# Fitting an antibody to an XRE family regulator

The antibody in this post covers a patchwork of helices and loops on an XRE family transcriptional regulator from Cyanophyceae. An acidic, proline-containing loop runs between helices that expose hydrophobic side chains and lysines, and another proline-rich stretch lies near the C-terminus. All structures and binding effects here are computed, not measured, and may be mistaken.

Target: MYASLPRRQRKRHHRVDEIKVLPLEPSEFCKRWVDMPPEERGYYKVCVKAPAAATGLSERTVQGWGKNFEKRPDYVLNILRKEDILNQIRKLVLPPDAIKE

Starting antibody Fv: VH: QVQLLESGGKLVKPGGSLRLSCAASGFNIGNYMMIWIRQAPGKGLEWISYIGAMINVTIYADSLMGRFTISRDNAKNSLYLQMNSLRTEDTAVYYCARRYYDPSKSNRHRRYIEHWGQGTLVTVSS VL: DIVMTQSPLSLPVTPGEPASISCRSSQSLLNRNGYSNLEWYLQKPGQSPQLLIYLVSNRFSGVPDRFSGSGSGTDFTLKISRVEAEDAGVYYCMQSGSLPNTFGGGTKVEIK

Structure prediction before any mutation:
Amino acid sequence: MYASLPRRQRKRHHRVDEIKVLPLEPSEFCKRWVDMPPEERGYYKVCVKAPAAATGLSERTVQGWGKNFEKRPDYVLNILRKEDILNQIRKLVLPPDAIKE
Amino acid sequence: QVQLLESGGKLVKPGGSLRLSCAASGFNIGNYMMIWIRQAPGKGLEWISYIGAMINVTIYADSLMGRFTISRDNAKNSLYLQMNSLRTEDTAVYYCARRYYDPSKSNRHRRYIEHWGQGTLVTVSS
Amino acid sequence: DIVMTQSPLSLPVTPGEPASISCRSSQSLLNRNGYSNLEWYLQKPGQSPQLLIYLVSNRFSGVPDRFSGSGSGTDFTLKISRVEAEDAGVYYCMQSGSLPNTFGGGTKVEIK
């Protein structure tokens, strides 16, 4: 999934401007962070909530981007990339489930 | 070991409010989809709400008519259900539960409720 | 909402005999990915529900092989090949492929 990002990343130096040139479409953000397979009925209704939460925009605004989010404003892409990176960092700082006995 | 322990169920009058808590141990609650399910006395199970992992997407059963709010506090490793405008038909044992979901390519079709709490009884009566 | 209908409502069974529980959905549970999210749960007297079967026919870890699930489309069955005293309780089917997720009304299995 998103662990399969281009592997020229990460542990090594990645310049900040290289991070900025990797925009993230709302549809891909949803595939990464929504807890529902894209193939299930009702996926779109749940998907609308994820970019809304990430950007601070209303669900109605996100619904206005269309079924495939094709009408999204361009500035959303960098916001979603930053939120994606923050979520990856949040997962790393949470104790792993191996703490369960 | 994974454990879920609900608390806060009690007798309340119609129109009242009540907050249920679910303390989680053995895992980090922020990593999982968490759900509330209820069971009226002598009746079957009813799914009522969920909250998604990481990004706190929330979904509710339409039958709740907007009266309930699910939330989570990762620092306390706890799930909550705020119940307002309670009605006699809300009388039930309330379970919190953890849902398995692995978004990896090979397993993302697998979803099931692997862990349930022991439940807490809410009684709404005059 | 997808309505899940179970039958029978009550099922008295002699120990050692087979049991069969039917679950029918008001709509097909087959997703575009070829899977059906149909699960079976057992609630023993005085206990919380526990998972038995997921994706129609997969036994959850620790569930004895006397439990089996089958079915497709709208018709699903849970079978217990030889009922034991510990199998007493209420069995629920649930669909989890559409929101809201919905349970069947339950089938009470009693050991007689």

Numbering runs sequentially along each chain. Antibody residues are marked heavy-chain or light-chain, and the rest are the target's. Each mutant is built on and compared with the template, the best design so far.

## The acidic loop and its surroundings

Heavy-chain I59E+Y101I+R111K with light-chain G97Y is expected to be a much weaker binder. In the template, heavy-chain I59 rests on V46 and K49, Y101 lines the target's D35–P37, and heavy-chain R111 pairs with E40. The mutant has no reliable docked structure, so the blame cannot be assigned.

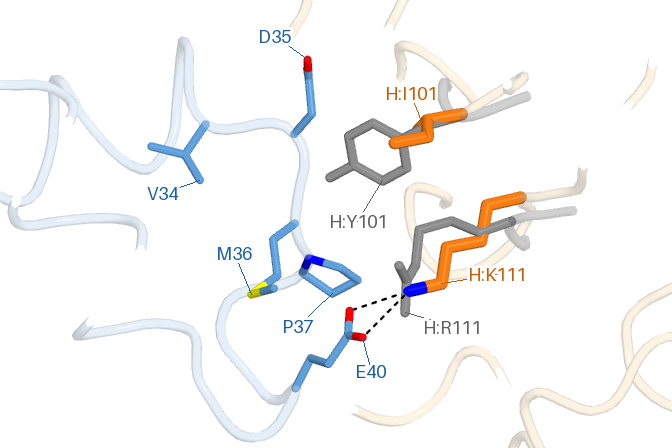
Heavy-chain Y101I+R111K near D35, P37 and E40, with old side chains gray, new ones orange and target residues blue. Throughout, dashed lines are the polar contacts of just the one model drawn; the text goes by what most predictions agree on, which may be fewer bonds.

Heavy-chain I55V is predicted to be neutral. Valine touches W33 and A50 just as isoleucine does, suggesting that this hydrophobic patch can spare a carbon. The template stays.

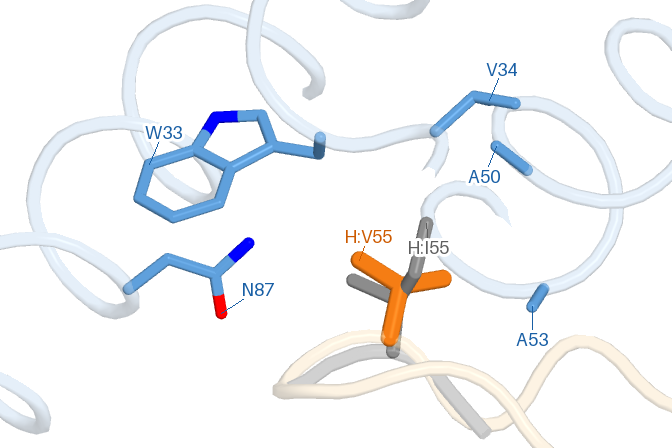
Heavy-chain I55V beside W33 and A50.

Light-chain S28Y leaves predicted affinity about level. Serine only grazes R41, and tyrosine finds no lasting partner, so the added bulk apparently goes unused.

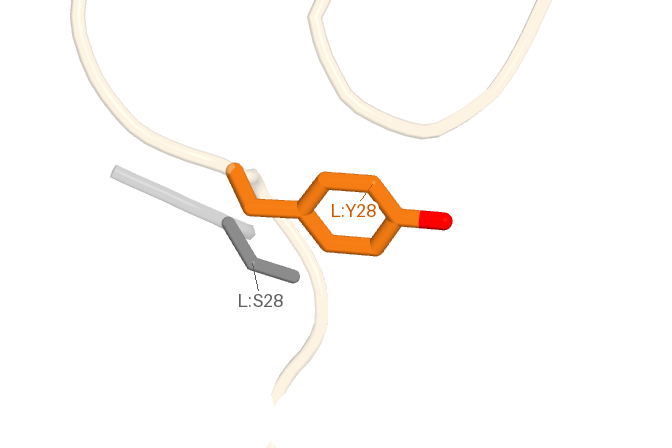
Light-chain S28Y, with no target residue close enough to draw.

With heavy-chain V57K+I59S+R111K and light-chain G97H, predicted affinity falls sharply. Heavy-chain V57 and I59 normally cover V46, K49 and A50. Losing that hydrophobic cover and adding a positive charge near K49 could both hurt, but the mutant's placement is too uncertain to tell.

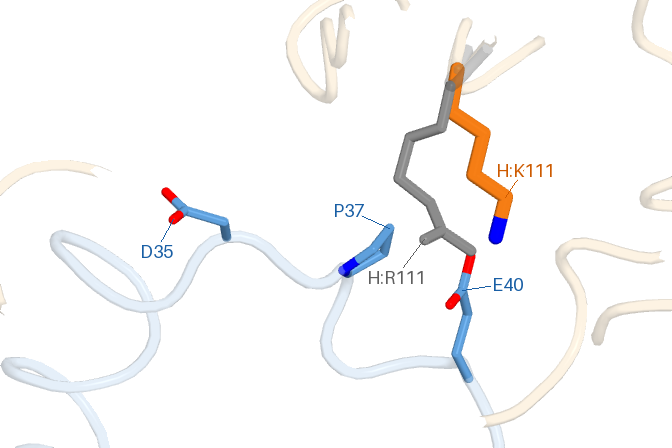
Heavy-chain R111K laid onto the template's pose, near D35, P37 and E40.

Heavy-chain T58V+Y101N+P103A+R108H is predicted to be strongly deleterious, and no trustworthy complex emerges. It removes the aromatic ring lying along D35–P37 and the arginine that forms a salt bridge with E39. Histidine, shorter and mostly uncharged, is probably a poor stand-in.

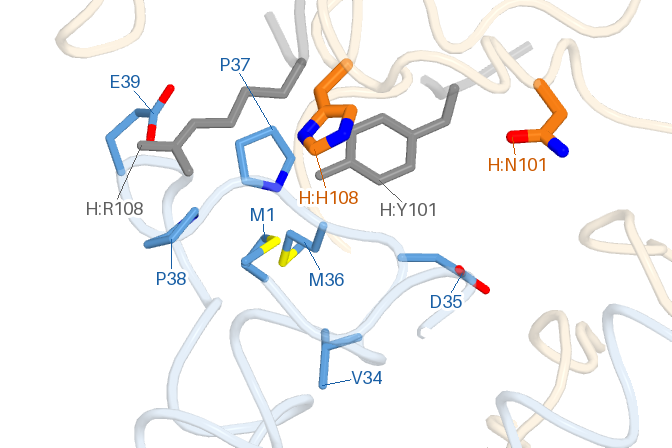
Heavy-chain Y101N+R108H along the target's D35–E39.

Heavy-chain G26D with light-chain N37K is expected to bind about as well as the template. Both positions start with only glancing contacts. The aspartate's backbone now hydrogen-bonds to A98, and the lysine forms a salt bridge with E40. Perhaps these bonds merely repay the cost of shedding water. Neither mutation is kept.

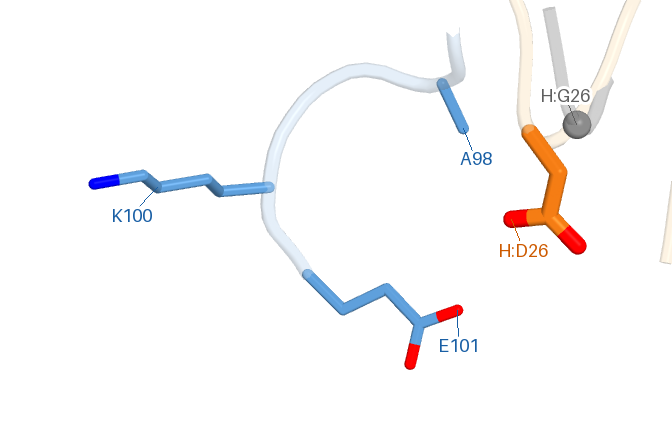
Heavy-chain G26D near A98, K100 and E101.

For heavy-chain T58K+Y101H+R108N with light-chain L99M, predicted affinity falls. Heavy-chain T58 and light-chain L99 hardly meet the target, so disturbing the ring along D35–P37 and the bridge to E39 is the likelier cause. The model cannot place this mutant with confidence.

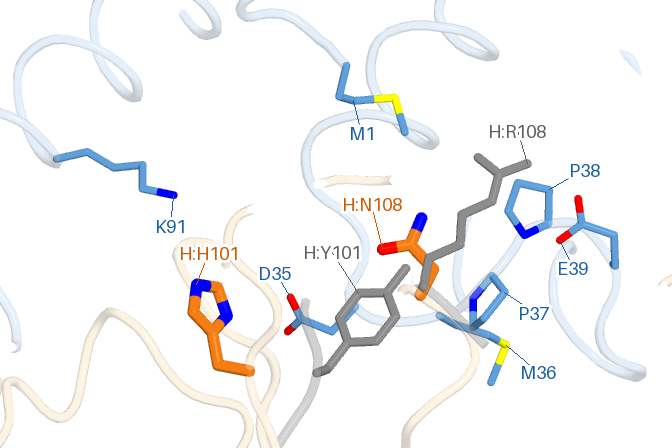
Heavy-chain Y101H+R108N laid onto the template's pose, near D35–E39.

## Around W33, V46 and R41

Heavy-chain G52Y is predicted to be beneficial. Glycine scarcely reaches D35, whereas tyrosine lies against both D35 and V46, apparently filling empty space. Heavy-chain I55 gains contact with V34, while heavy-chain M33 and A53 lose theirs with D35. This mutant becomes the template.

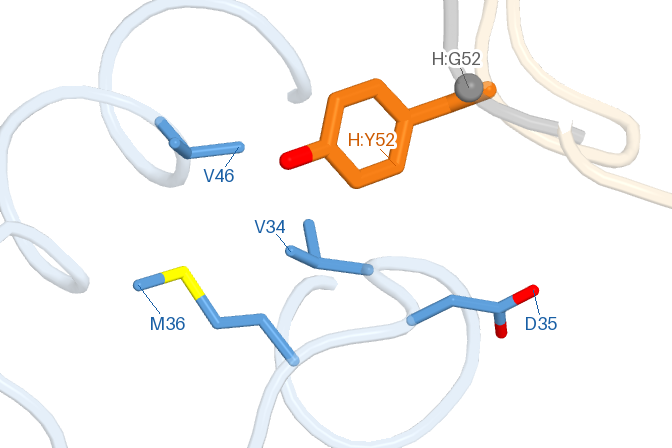
Heavy-chain G52Y among V34, D35, M36 and V46.

Light-chain L29F is expected to be a weaker binder. Leucine has no persistent target contact and phenylalanine just brushes R41, so the contacts do not explain the loss. The ring may disturb its own loop.

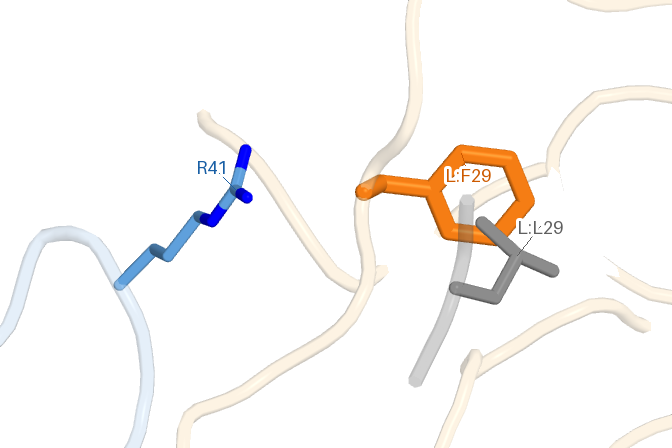
Light-chain L29F near R41.

Predicted affinity also drops for heavy-chain I55N with light-chain N31Q. The asparagine trades nonpolar contact with W33 and V34 for a hydrogen bond to the W33 backbone, and the glutamine loosens the contact with E40. New hydrogen bonds to P96 and D97 elsewhere do not compensate. Either mutation could be responsible.

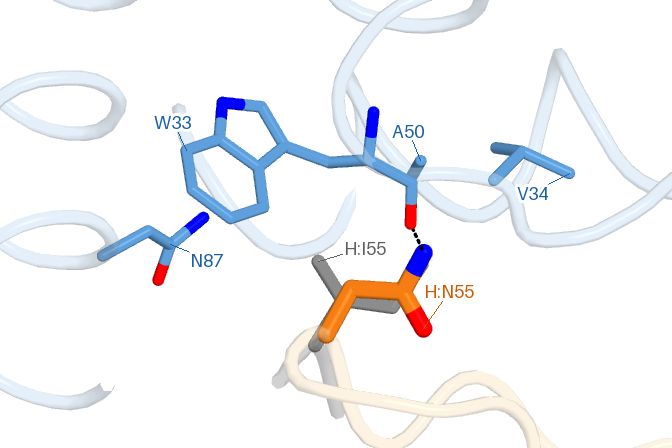
Heavy-chain I55N beside W33 and V34.

Heavy-chain R99D+Y101K is predicted to be deleterious. The original arginine and tyrosine hydrogen-bond to the backbones of D35 and M36, respectively. Neither replacement holds on to the target, and the bridge from heavy-chain R111 to E40 disappears. An aspartate facing this acidic loop may be repelled.

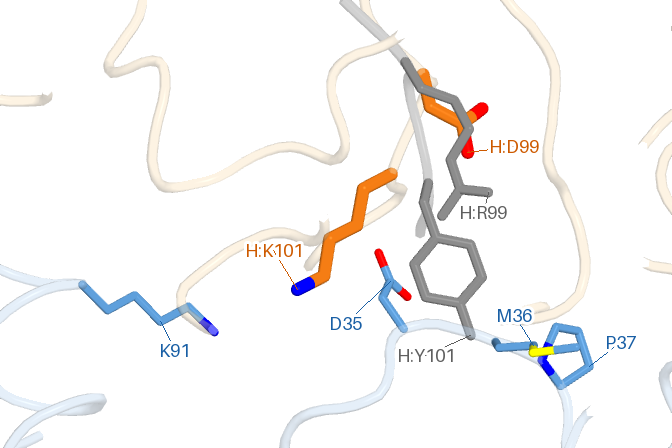
Heavy-chain R99D+Y101K near D35, M36 and P37.

Light-chain S28Q makes little predicted difference. In this template the serine's backbone hydrogen-bonds to R41, while glutamine only skims it. As with tyrosine earlier, the side chain seems to matter little.

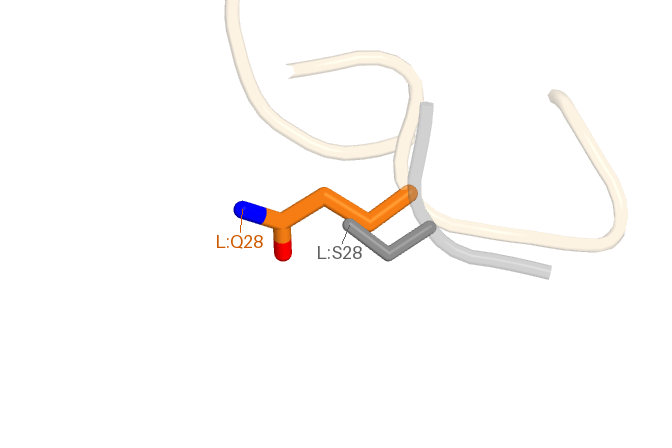
Light-chain S28Q, with no target residue in drawing range.

## From the C-terminal stretch across to K45

Heavy-chain N28I+Y52R+M54L+R108M is predicted to be highly deleterious, with no dependable binding geometry. It alters a hydrogen bond to the V93 backbone, the ring against V46, the methionine spanning W33 and N87–K91, and the bridge to E39. Their separate costs are unknown.

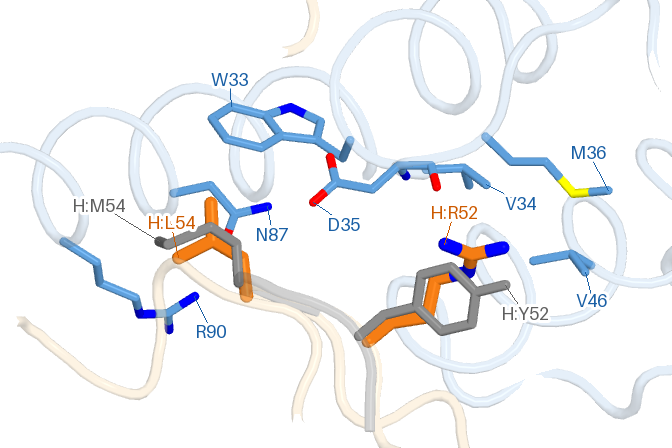
Heavy-chain Y52R+M54L laid onto the template's pose, near W33, D35, V46 and N87.

Heavy-chain N31W with light-chain L99E is expected to be a stronger binder. Where asparagine hardly reaches K91, tryptophan spreads over K91, L94, P95 and P96 and hydrogen-bonds to the L94 backbone. Leucine and proline offer good nonpolar surfaces for a broad ring. The glutamate remains peripheral, so tryptophan probably contributes more, though it is not tested alone. Both enter the template.

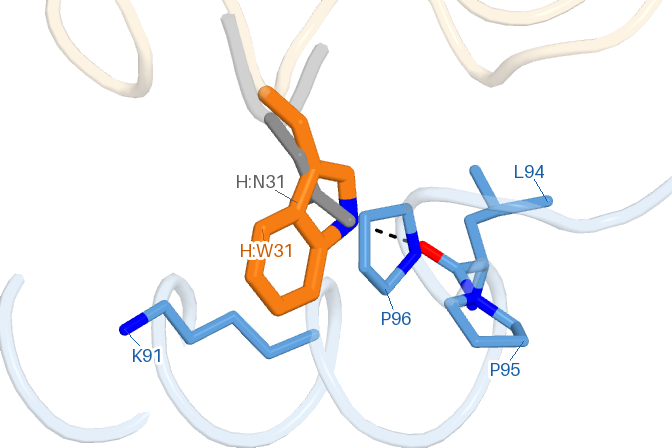
Heavy-chain N31W against K91, L94, P95 and P96.

Predicted affinity plunges with heavy-chain G26N+N28D+I55M and light-chain N37F. Heavy-chain N28 hydrogen-bonds to the target's L94–P96 backbone, and aspartate lacks its side-chain donor. Methionine may also fit W33 and V34 less well than isoleucine. Without a credible docked model, both ideas remain guesses.

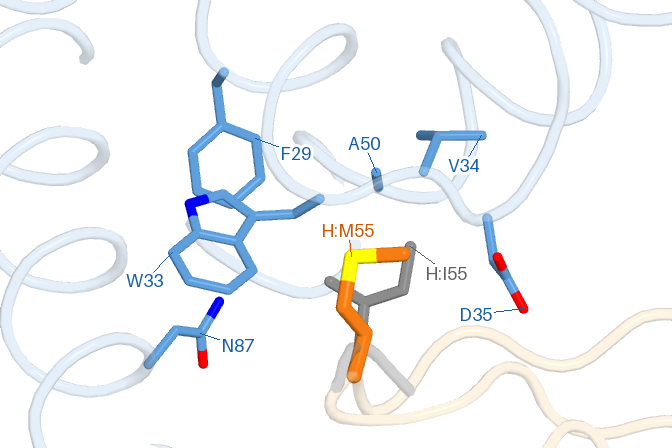
Heavy-chain I55M near W33, V34 and A50.

Heavy-chain Y52M+T58A+Y101R with light-chain S98D is predicted to be beneficial. The flexible methionine keeps tyrosine's contacts with D35 and V46 and adds V34 and M36. The arginine replaces a ring resting on D35 and P37 with a salt bridge to D35. The aspartate, where serine only grazed R41, leans on R41 and pairs with K45. The alanine, like threonine before it, just skirts K49.

Better filling and charge matching plausibly share the gain. Lysine at heavy-chain 101 found no partner, but it came with heavy-chain R99D, so the comparison with arginine is not clean. All four mutations are kept.

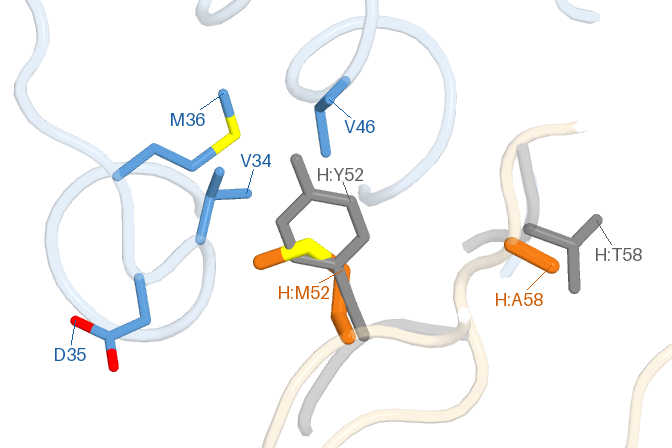
Heavy-chain Y52M+T58A, with the target's V34, D35, M36 and V46.

## What the predictions favor

The best design carries heavy-chain N31W+G52M+T58A+Y101R and light-chain S98D+L99E. It is expected to bind far more strongly than the starting antibody, and its interface is modelled with confidence.

Final antibody Fv: VH: QVQLLESGGKLVKPGGSLRLSCAASGFNIGWYMMIWIRQAPGKGLEWISYIMAMINVAIYADSLMGRFTISRDNAKNSLYLQMNSLRTEDTAVYYCARRYRDPSKSNRHRRYIEHWGQGTLVTVSS VL: DIVMTQSPLSLPVTPGEPASISCRSSQSLLNRNGYSNLEWYLQKPGQSPQLLIYLVSNRFSGVPDRFSGSGSGTDFTLKISRVEAEDAGVYYCMQSGDEPNTFGGGTKVEIK

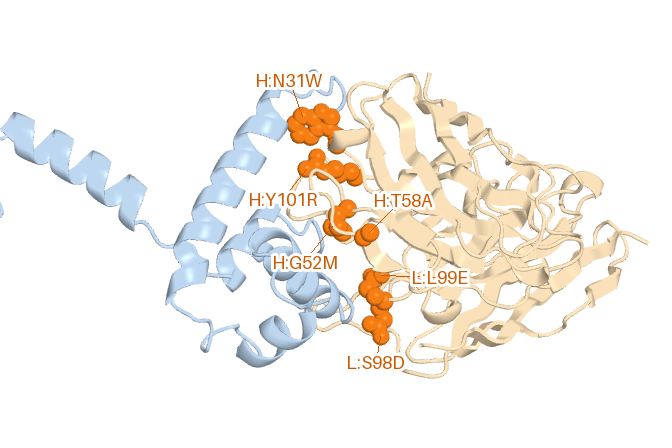
The final complex, with the target pale blue, the antibody pale orange and side chains that differ from the start as orange spheres.

The predictions favor a large, mostly nonpolar side chain at heavy-chain 52, tyrosine or methionine, between D35 and V46. They favor tryptophan at heavy-chain 31 against K91–D97, with heavy-chain N28 and Y32 supplying hydrogen bonds. Branched hydrophobic residues suit heavy-chain 55, 57 and 59, over W33, V46, K49 and A50.

Charge should follow the local surface. Arginines at heavy-chain 101 and 108 meet D35, heavy-chain R111 meets E40, and light-chain D98 meets K45.

The changes to avoid are polar residues over the hydrophobic patches, acid at heavy-chain 99 and loss of the arginines facing the acidic loop, although that evidence comes from combined mutations. Phenylalanine at light-chain 29 lowers predicted affinity on its own, and extra bulk at light-chain 28 brings no predicted gain.